Mutating a minibinder against bovine peptidoglycan recognition protein 1

The target is the N-acetylmuramoyl-L-alanine amidase domain of peptidoglycan recognition protein 1 from Bos taurus.

Target sequence: QPVRYVVVSHTAGSVCNTPASCQRQAQNVQYYHVRERGWCDVGYNFLIGEDGLVYEGRGWNTLGAHSGPTWNPIAIGISFMGNYMHRVPPASALRAAQSLLACGAARGYLTPNYEVKGHRDVQQTLSPG

Starting binder: MSERLSRARSAREAARVFRRHNITFEKAQSIAISALSRPLSEESFERIVRENGGDPDAVDELYALYRENGNILPFDFEDEDR

The predicted pose of the binder on its target:
Amino acid sequence: QPVRYVVVSHTAGSVCNTPASCQRQAQNVQYYHVRERGWCDVGYNFLIGEDGLVYEGRGWNTLGAHSGPTWNPIAIGISFMGNYMHRVPPASALRAAQSLLACGAARGYLTPNYEVKGHRDVQQTLSPG
Amino acid sequence: MSERLSRARSAREAARVFRRHNITFEKAQSIAISALSRPLSEESFERIVRENGGDPDAVDELYALYRENGNILPFDFEDEDR
Repeated sequence: QPVRYVVVSHTAGSVCNTPASCQRQAQNVQYYHVRERGWCDVGYNFLIGEDGLVYEGRGWNTLGAHSGPTWNPIAIGISFMGNYMHRVPPASALRAAQSLLACGAARGYLTPNYEVKGHRDVQQTLSPG
Repeated sequence: MSERLSRARSAREAARVFRRHNITFEKAQSIAISALSRPLSEESFERIVRENGGDPDAVDELYALYRENGNILPFDFEDEDR
């Protein structure tokens, strides 16, 4: 069933800008989530590097662990690999994210009118309806 | 007047537009992230700017940069230290 939301976060860790370094960084994040959180896989559905490539985490068809029990079932979580507290991801990473989401909508994983939200904004909207 | 904003340094130009219109980094980031949803019309882009607390007077310039960058809005506030 297609989801309506995409939640965007960042790993808050090291940036990577080559395919080799970004593959390593995605593996490091996965290792951390498996070892420290006890999960079967990385929590994000996808990760995105400054190399302009998308790294598959849990993918389109597996429930993520990125935004809590309210949002995880209705949102795809994507994470930029780096620390973006004080800067926005560069054009290469933003283009990769846009292309991924366009593909998801075209293939029916996202609704045609999906909305993209920042993780900070999702935390602020977790109050019970 | 400037014909095109096609230069590789459009991220600094977007930051200048945000600053000129008193749009904070947090609001600018929210605008850039929200604009990743799908190729947007100018009307939809304006809605995103307004919903994230941005000054609608910035929309024409930001949308031009958005379209020039292939429907993304990168920006870089690095030069603000000066």

Every structure and every effect on binding here is computed by a prediction model, not measured.

Design 1. Is the binder with Q29I, N69R and F75Y predicted to bind more strongly or more weakly?

Result: Far more weakly, with no reliable placement on the target. Originally, binder Q29 hydrogen-bonds to the backbone of target Y84, N69 grazes target R95, and F75 rests on target V88. Losing that bond or bringing two arginines together could hurt, but the causes cannot be separated.

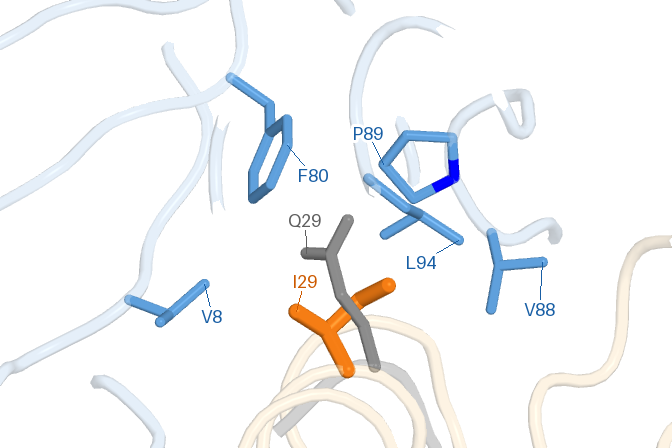
Q29I near target V88 and L94, old binder overlaid on the new pose, with the old side chain gray, the new orange and target residues blue. These views use one predicted model apiece and draw its polar contacts as dashes; the text follows the consensus of the predictions, so the two can differ.

Design 2. How would binding shift with S37L, G70N and N71T?

Result: It would likely weaken sharply, leaving the pose uncertain. Binder S37 starts out brushing target Y114 and V116, while G70 skims target Q98 and the N71 backbone bonds to it. Leucine may crowd its site, or the loop mutations may distort the turn.

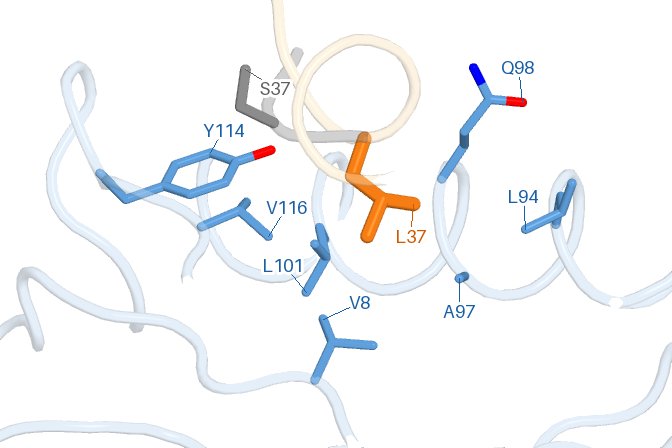
S37L among target Q98, Y114 and V116.

Design 3. Would the binder bind better or worse after F25Y and G70A?

Result: Much worse in the prediction, which finds no convincing pose. Binder F25 lies against target M85, H86 and R87, where an added hydroxyl may fit poorly. Alternatively, the binder loop may need glycine's flexibility at 70.

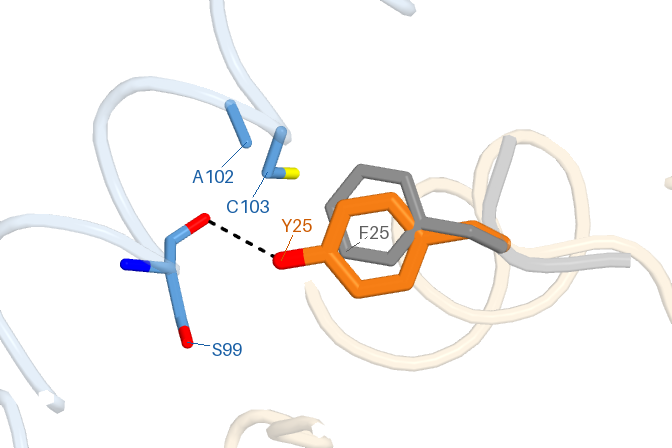
F25Y with target S99, A102 and C103, old binder overlaid on the new pose.

Design 4. Do S37A and N71G help or harm binding?

Result: They are predicted to help, and this becomes the running best. Binder A37 settles against target Y114, which serine only brushed, and G71 keeps the backbone hydrogen bond to target Q98. A methyl group may suit the aromatic ring, and glycine may relax the turn.

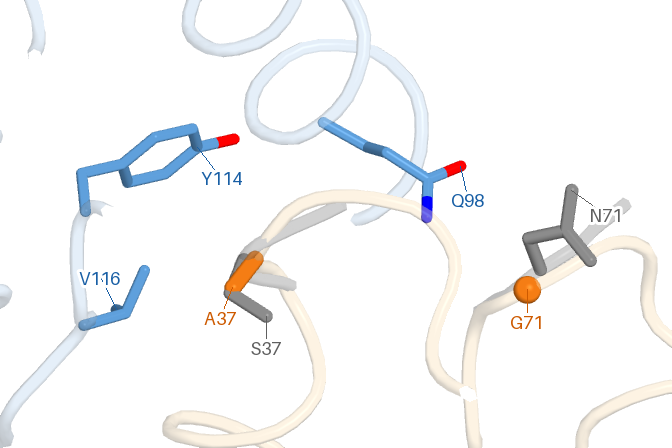
S37A and N71G with target Q98, Y114 and V116.

Design 5. Is binding gained or reduced with I33Q and I72N?

Result: Predicted binding is greatly reduced, with no dependable pose. Binder I33 had contacted target V8, and I72 target A91, L94, R95 and Q98. Polar amides probably replace this largely hydrophobic packing poorly.

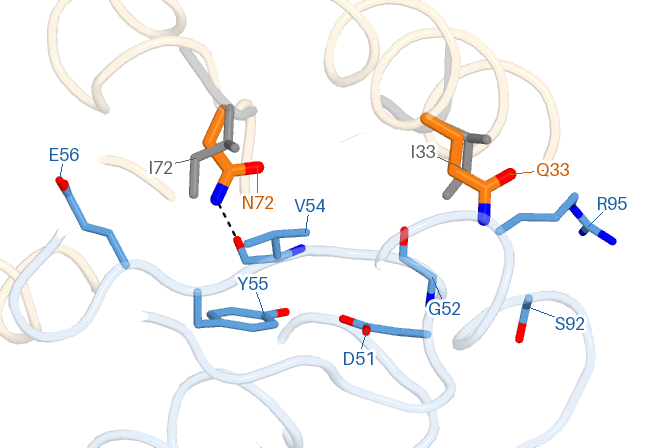
I33Q and I72N with target Y55, S92 and R95, old binder overlaid on the new pose.

Design 6. Is I33H predicted to strengthen or weaken binding?

Result: To weaken it severely. This mutation alone leaves the binder without a trustworthy pose, suggesting that the surface at target V8 suits isoleucine far better than a flat, polar ring.

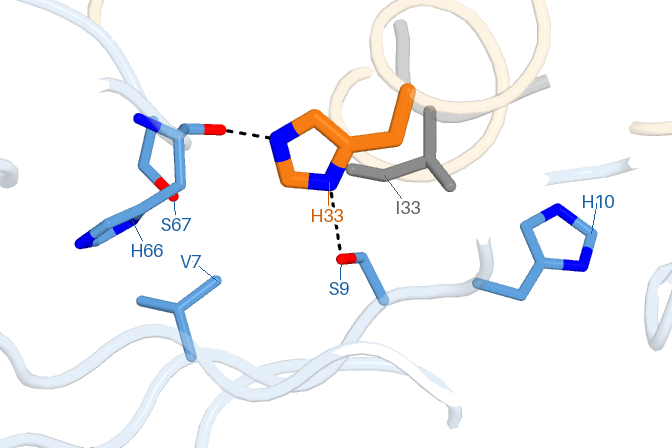
I33H with target V7, H10 and H66, old binder overlaid on the new pose.

Design 7. How would binding shift if the binder took on R47N?

Result: It would probably not shift. Neither side chain engages the target steadily. Binder R38 loses its contact with target N113 and a bond to the target Y114 backbone, at no evident cost. Design 4 remains the running best.

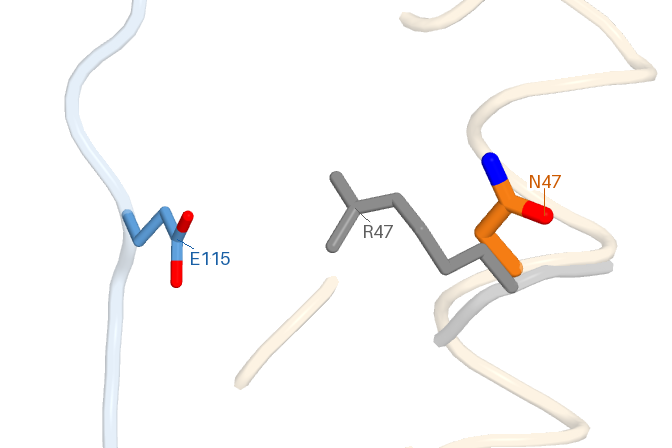
R47N with target E115.

Design 8. Would the binder bind better or worse after Q29E?

Result: Neither; predicted binding is similar, and the mutation is set aside. Binder residue 29 trades hydrogen bonds to the backbone of target Y84 and R87 for contact with target V88 and a salt bridge to R120. The exchange appears roughly even.

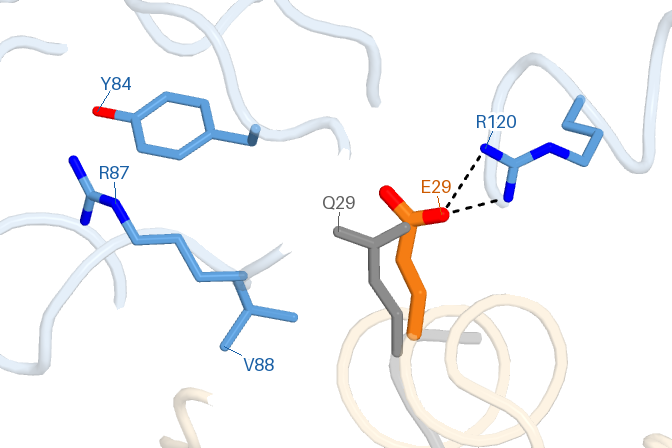
Q29E among target Y84, R87, V88 and R120.

Design 9. Do N22G, R38K and G71N help or harm binding?

Result: They harm predicted binding. Binder K38 loses arginine's contact with target N113 and one bond to Y114, while gaining one to the target P112 backbone. Binder N71 still bonds to target Q98, and residue 22 has no steady partner. Losing either arginine's branched, hydrogen-bonding tip or glycine's freedom at 71 could be responsible.

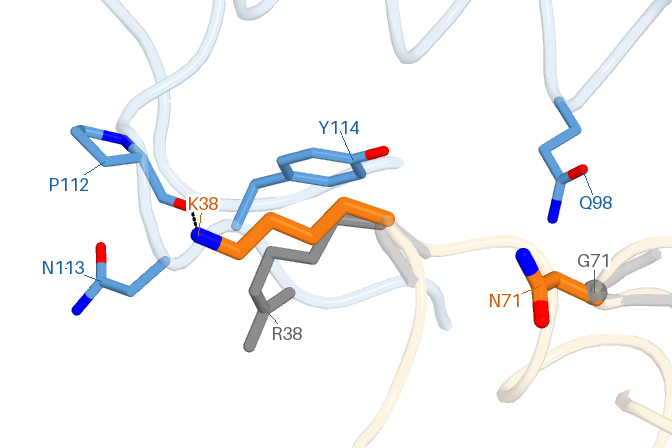
R38K and G71N with target Q98, P112, N113 and Y114.

Design 10. Is binding gained or reduced with S41D, I72V and R82Q?

Result: Neither, by prediction, so none is kept. The shorter binder V72 loses target A91, while residues 41 and 82 make no lasting contact. The pose moves, loosening binder F25 from target H86 and R87, but a salt bridge from binder E3 to target R95 may compensate.

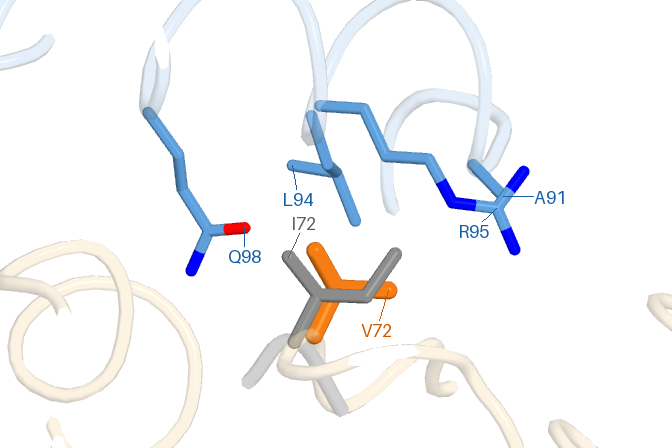
I72V beside target A91, L94, R95 and Q98.

Design 11. Is E78D predicted to strengthen or weaken binding?

Result: To strengthen it slightly, giving a new running best. The binder side chain shortens and keeps its charge. Neither version touches the target consistently, so contacts do not explain the gain.

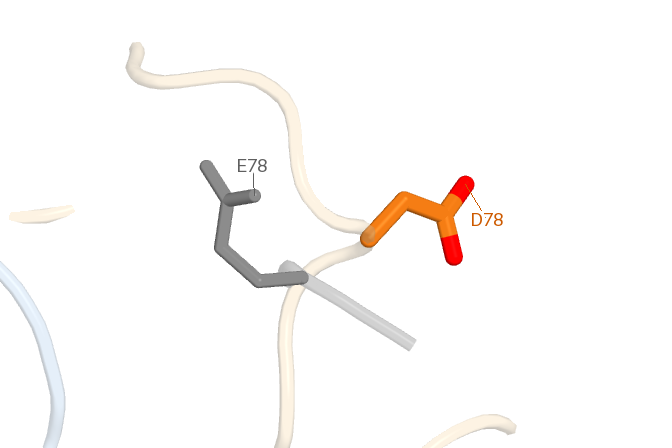
E78D, with no target residue near enough to draw.

Design 12. How would binding shift with P74A?

Result: It would likely weaken. Binder A74 still meets target A91, but binder F25 loses target M85 and binder S34 loses its bond to the target V116 backbone, although other contacts form. Proline's rigidity may help position the loop in this version of the binder.

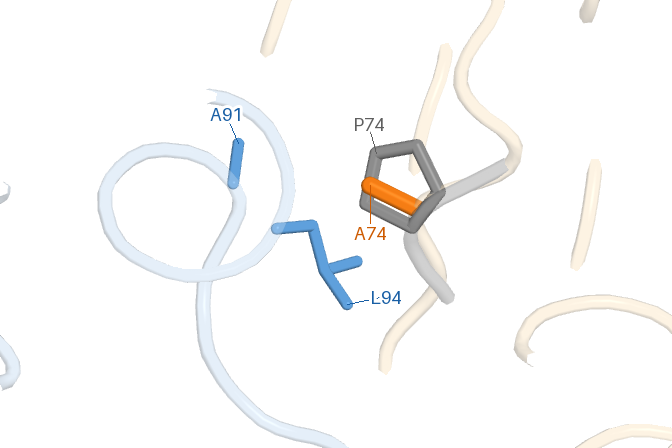
P74A beside target A91 and L94.

Design 13. Would the binder bind better or worse after L5R, A37S and I72V?

Result: Neither; binding is expected to be similar, and the running best stands. Binder S37 still lies against target Y114, V72 keeps target A91, L94 and R95 but loses Q98, and residue 5 has no steady partner. Valine seems to preserve enough hydrophobic packing.

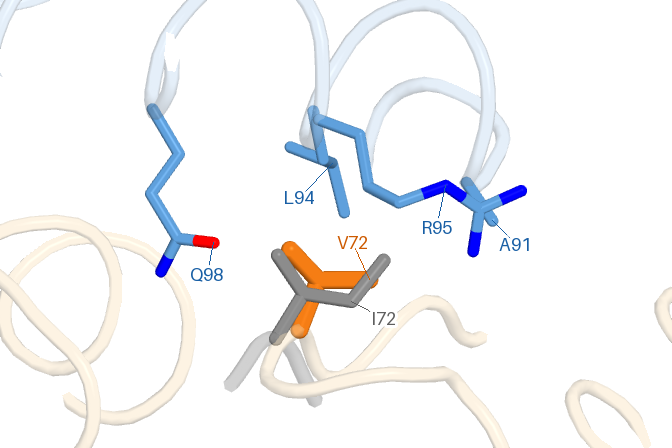
I72V with target A91, L94, R95 and Q98.

Design 14. Does A37S alone help or harm binding?

Result: Neither, as modelled, so alanine stays. Binder S37 exchanges contact with target Y114 for a hydrogen bond to the target V116 backbone. Either small residue seems acceptable, which suggests that N71G mattered more in design 4.

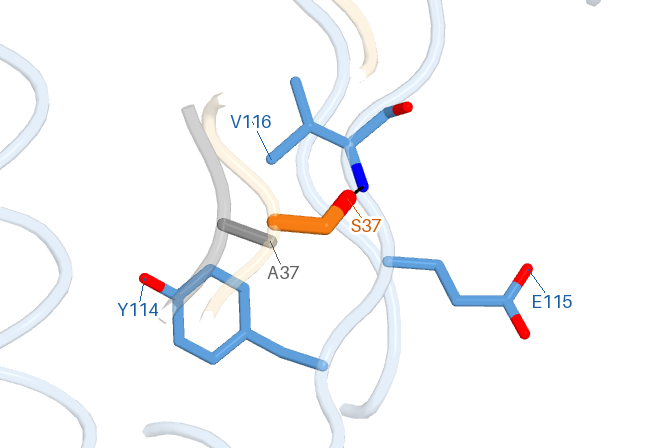
A37S beside target Y114, E115 and V116.

Design 15. Is binding gained or reduced with I33L, A37S and I72V?

Result: Computed binding is greatly reduced. Binder L33 still touches target V8 and S37 target Y114, but binder V72 and P74 both lose target A91. Since design 13 tolerates A37S and I72V, suspicion falls on I33L: the site probably needs isoleucine's shape as well as its hydrophobicity.

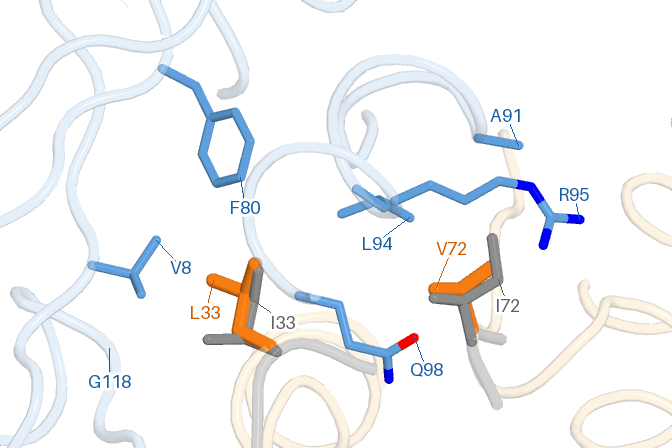
I72V and I33L with target V8, F80, A91 and L94.

Design 16. Are R7D, Q29E and I72V predicted to strengthen or weaken binding?

Result: To strengthen it, and all three enter the running best. R7D removes a positive binder charge near target R95, E29 forms a salt bridge with target R120, and V72 holds target A91, L94 and R95. Binder I33 also reaches target K117 and G118. Relief of repulsion is plausible, though R7D is not tested alone.

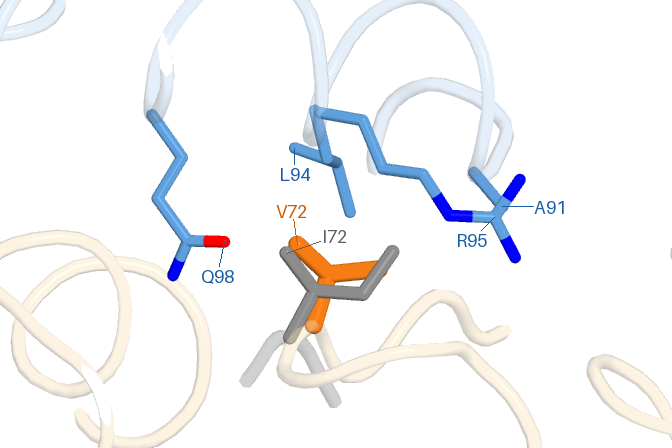
I72V near target A91, L94, R95 and Q98.

Design 17. How would binding shift with D7A, R9A and D78E?

Result: It would probably not shift, and nothing is adopted. Binder residue 7 loses a faint touch on target A91, residue 9 has no steady contact, and E78 stays against target H86 without aspartate's hydrogen bond. At 7, avoiding arginine may matter more than supplying an acid.

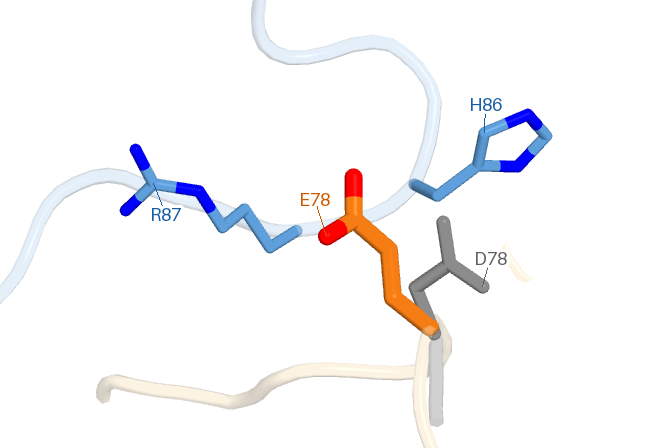
D78E beside target H86 and R87.

Design 18. Would the binder bind better or worse after N22G, N69L and P74A?

Result: Better, by prediction, and all three are kept. Binder L69 retains the backbone bond to target R95 and adds nonpolar contact with A91, while binder D7 gains a salt bridge to R95. Binder A74 keeps target P90 and A91 but loses L94, and G22 has no steady partner. As P74A alone was unfavorable earlier, N69L is a plausible but unproven source of the gain.

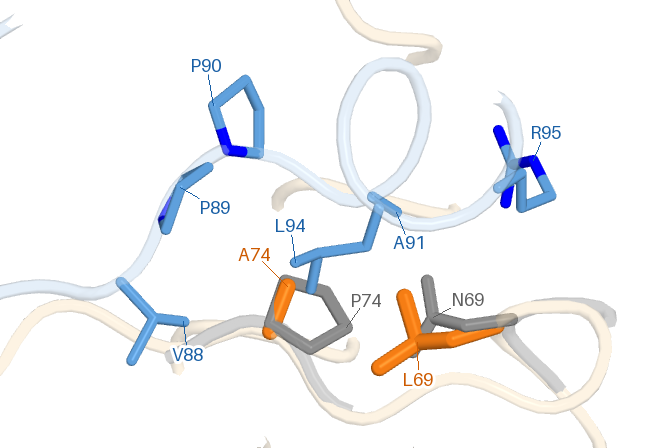
P74A and N69L with target P90, A91, L94 and R95.

Design 18 is the best overall, with a confidently modelled interface and far better predicted binding than the start. It carries R7D, N22G, Q29E, S37A, N69L, N71G, I72V, P74A and E78D.

Final binder: MSERLSDARSAREAARVFRRHGITFEKAESIAISALARPLSEESFERIVRENGGDPDAVDELYALYRELGGVLAFDFDDEDR

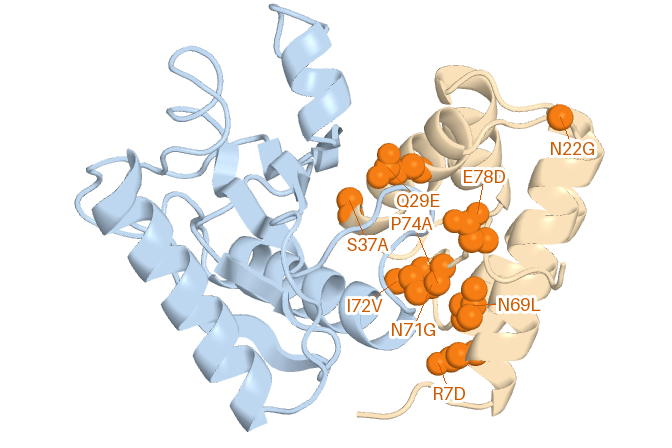
The final complex, target pale blue and binder pale orange, with side chains that differ from the start as orange spheres.

Along the binder's second helix, the predictions favor isoleucine at 33 against target V8 and V116 to G118, and a small residue at 37 beside target Y114. The best design also places F25 on target M85 to V88, L36 on target L94, and the following R38 along the backbone of target P112 and Y114. At binder 29, glutamate pairs with target R120, though glutamine fares similarly in a direct comparison.

Facing target P90 to R95, the favored binder offers nonpolar side chains: leucine at 69, valine or isoleucine at 72, and proline at 74, or alanine when accompanied by N69L and N22G. Glycines at 70 and 71 appear to suit the turn beside target Q98, while binder F75 and F77 make backbone hydrogen bonds to target V88 and H86.

The predictions argue against histidine, and probably leucine, at binder 33. With less certainty, because the mutations come in groups, they also disfavor polar amides at 33 and 72, bulk at 37, replacing G70, and positive charge near target R95.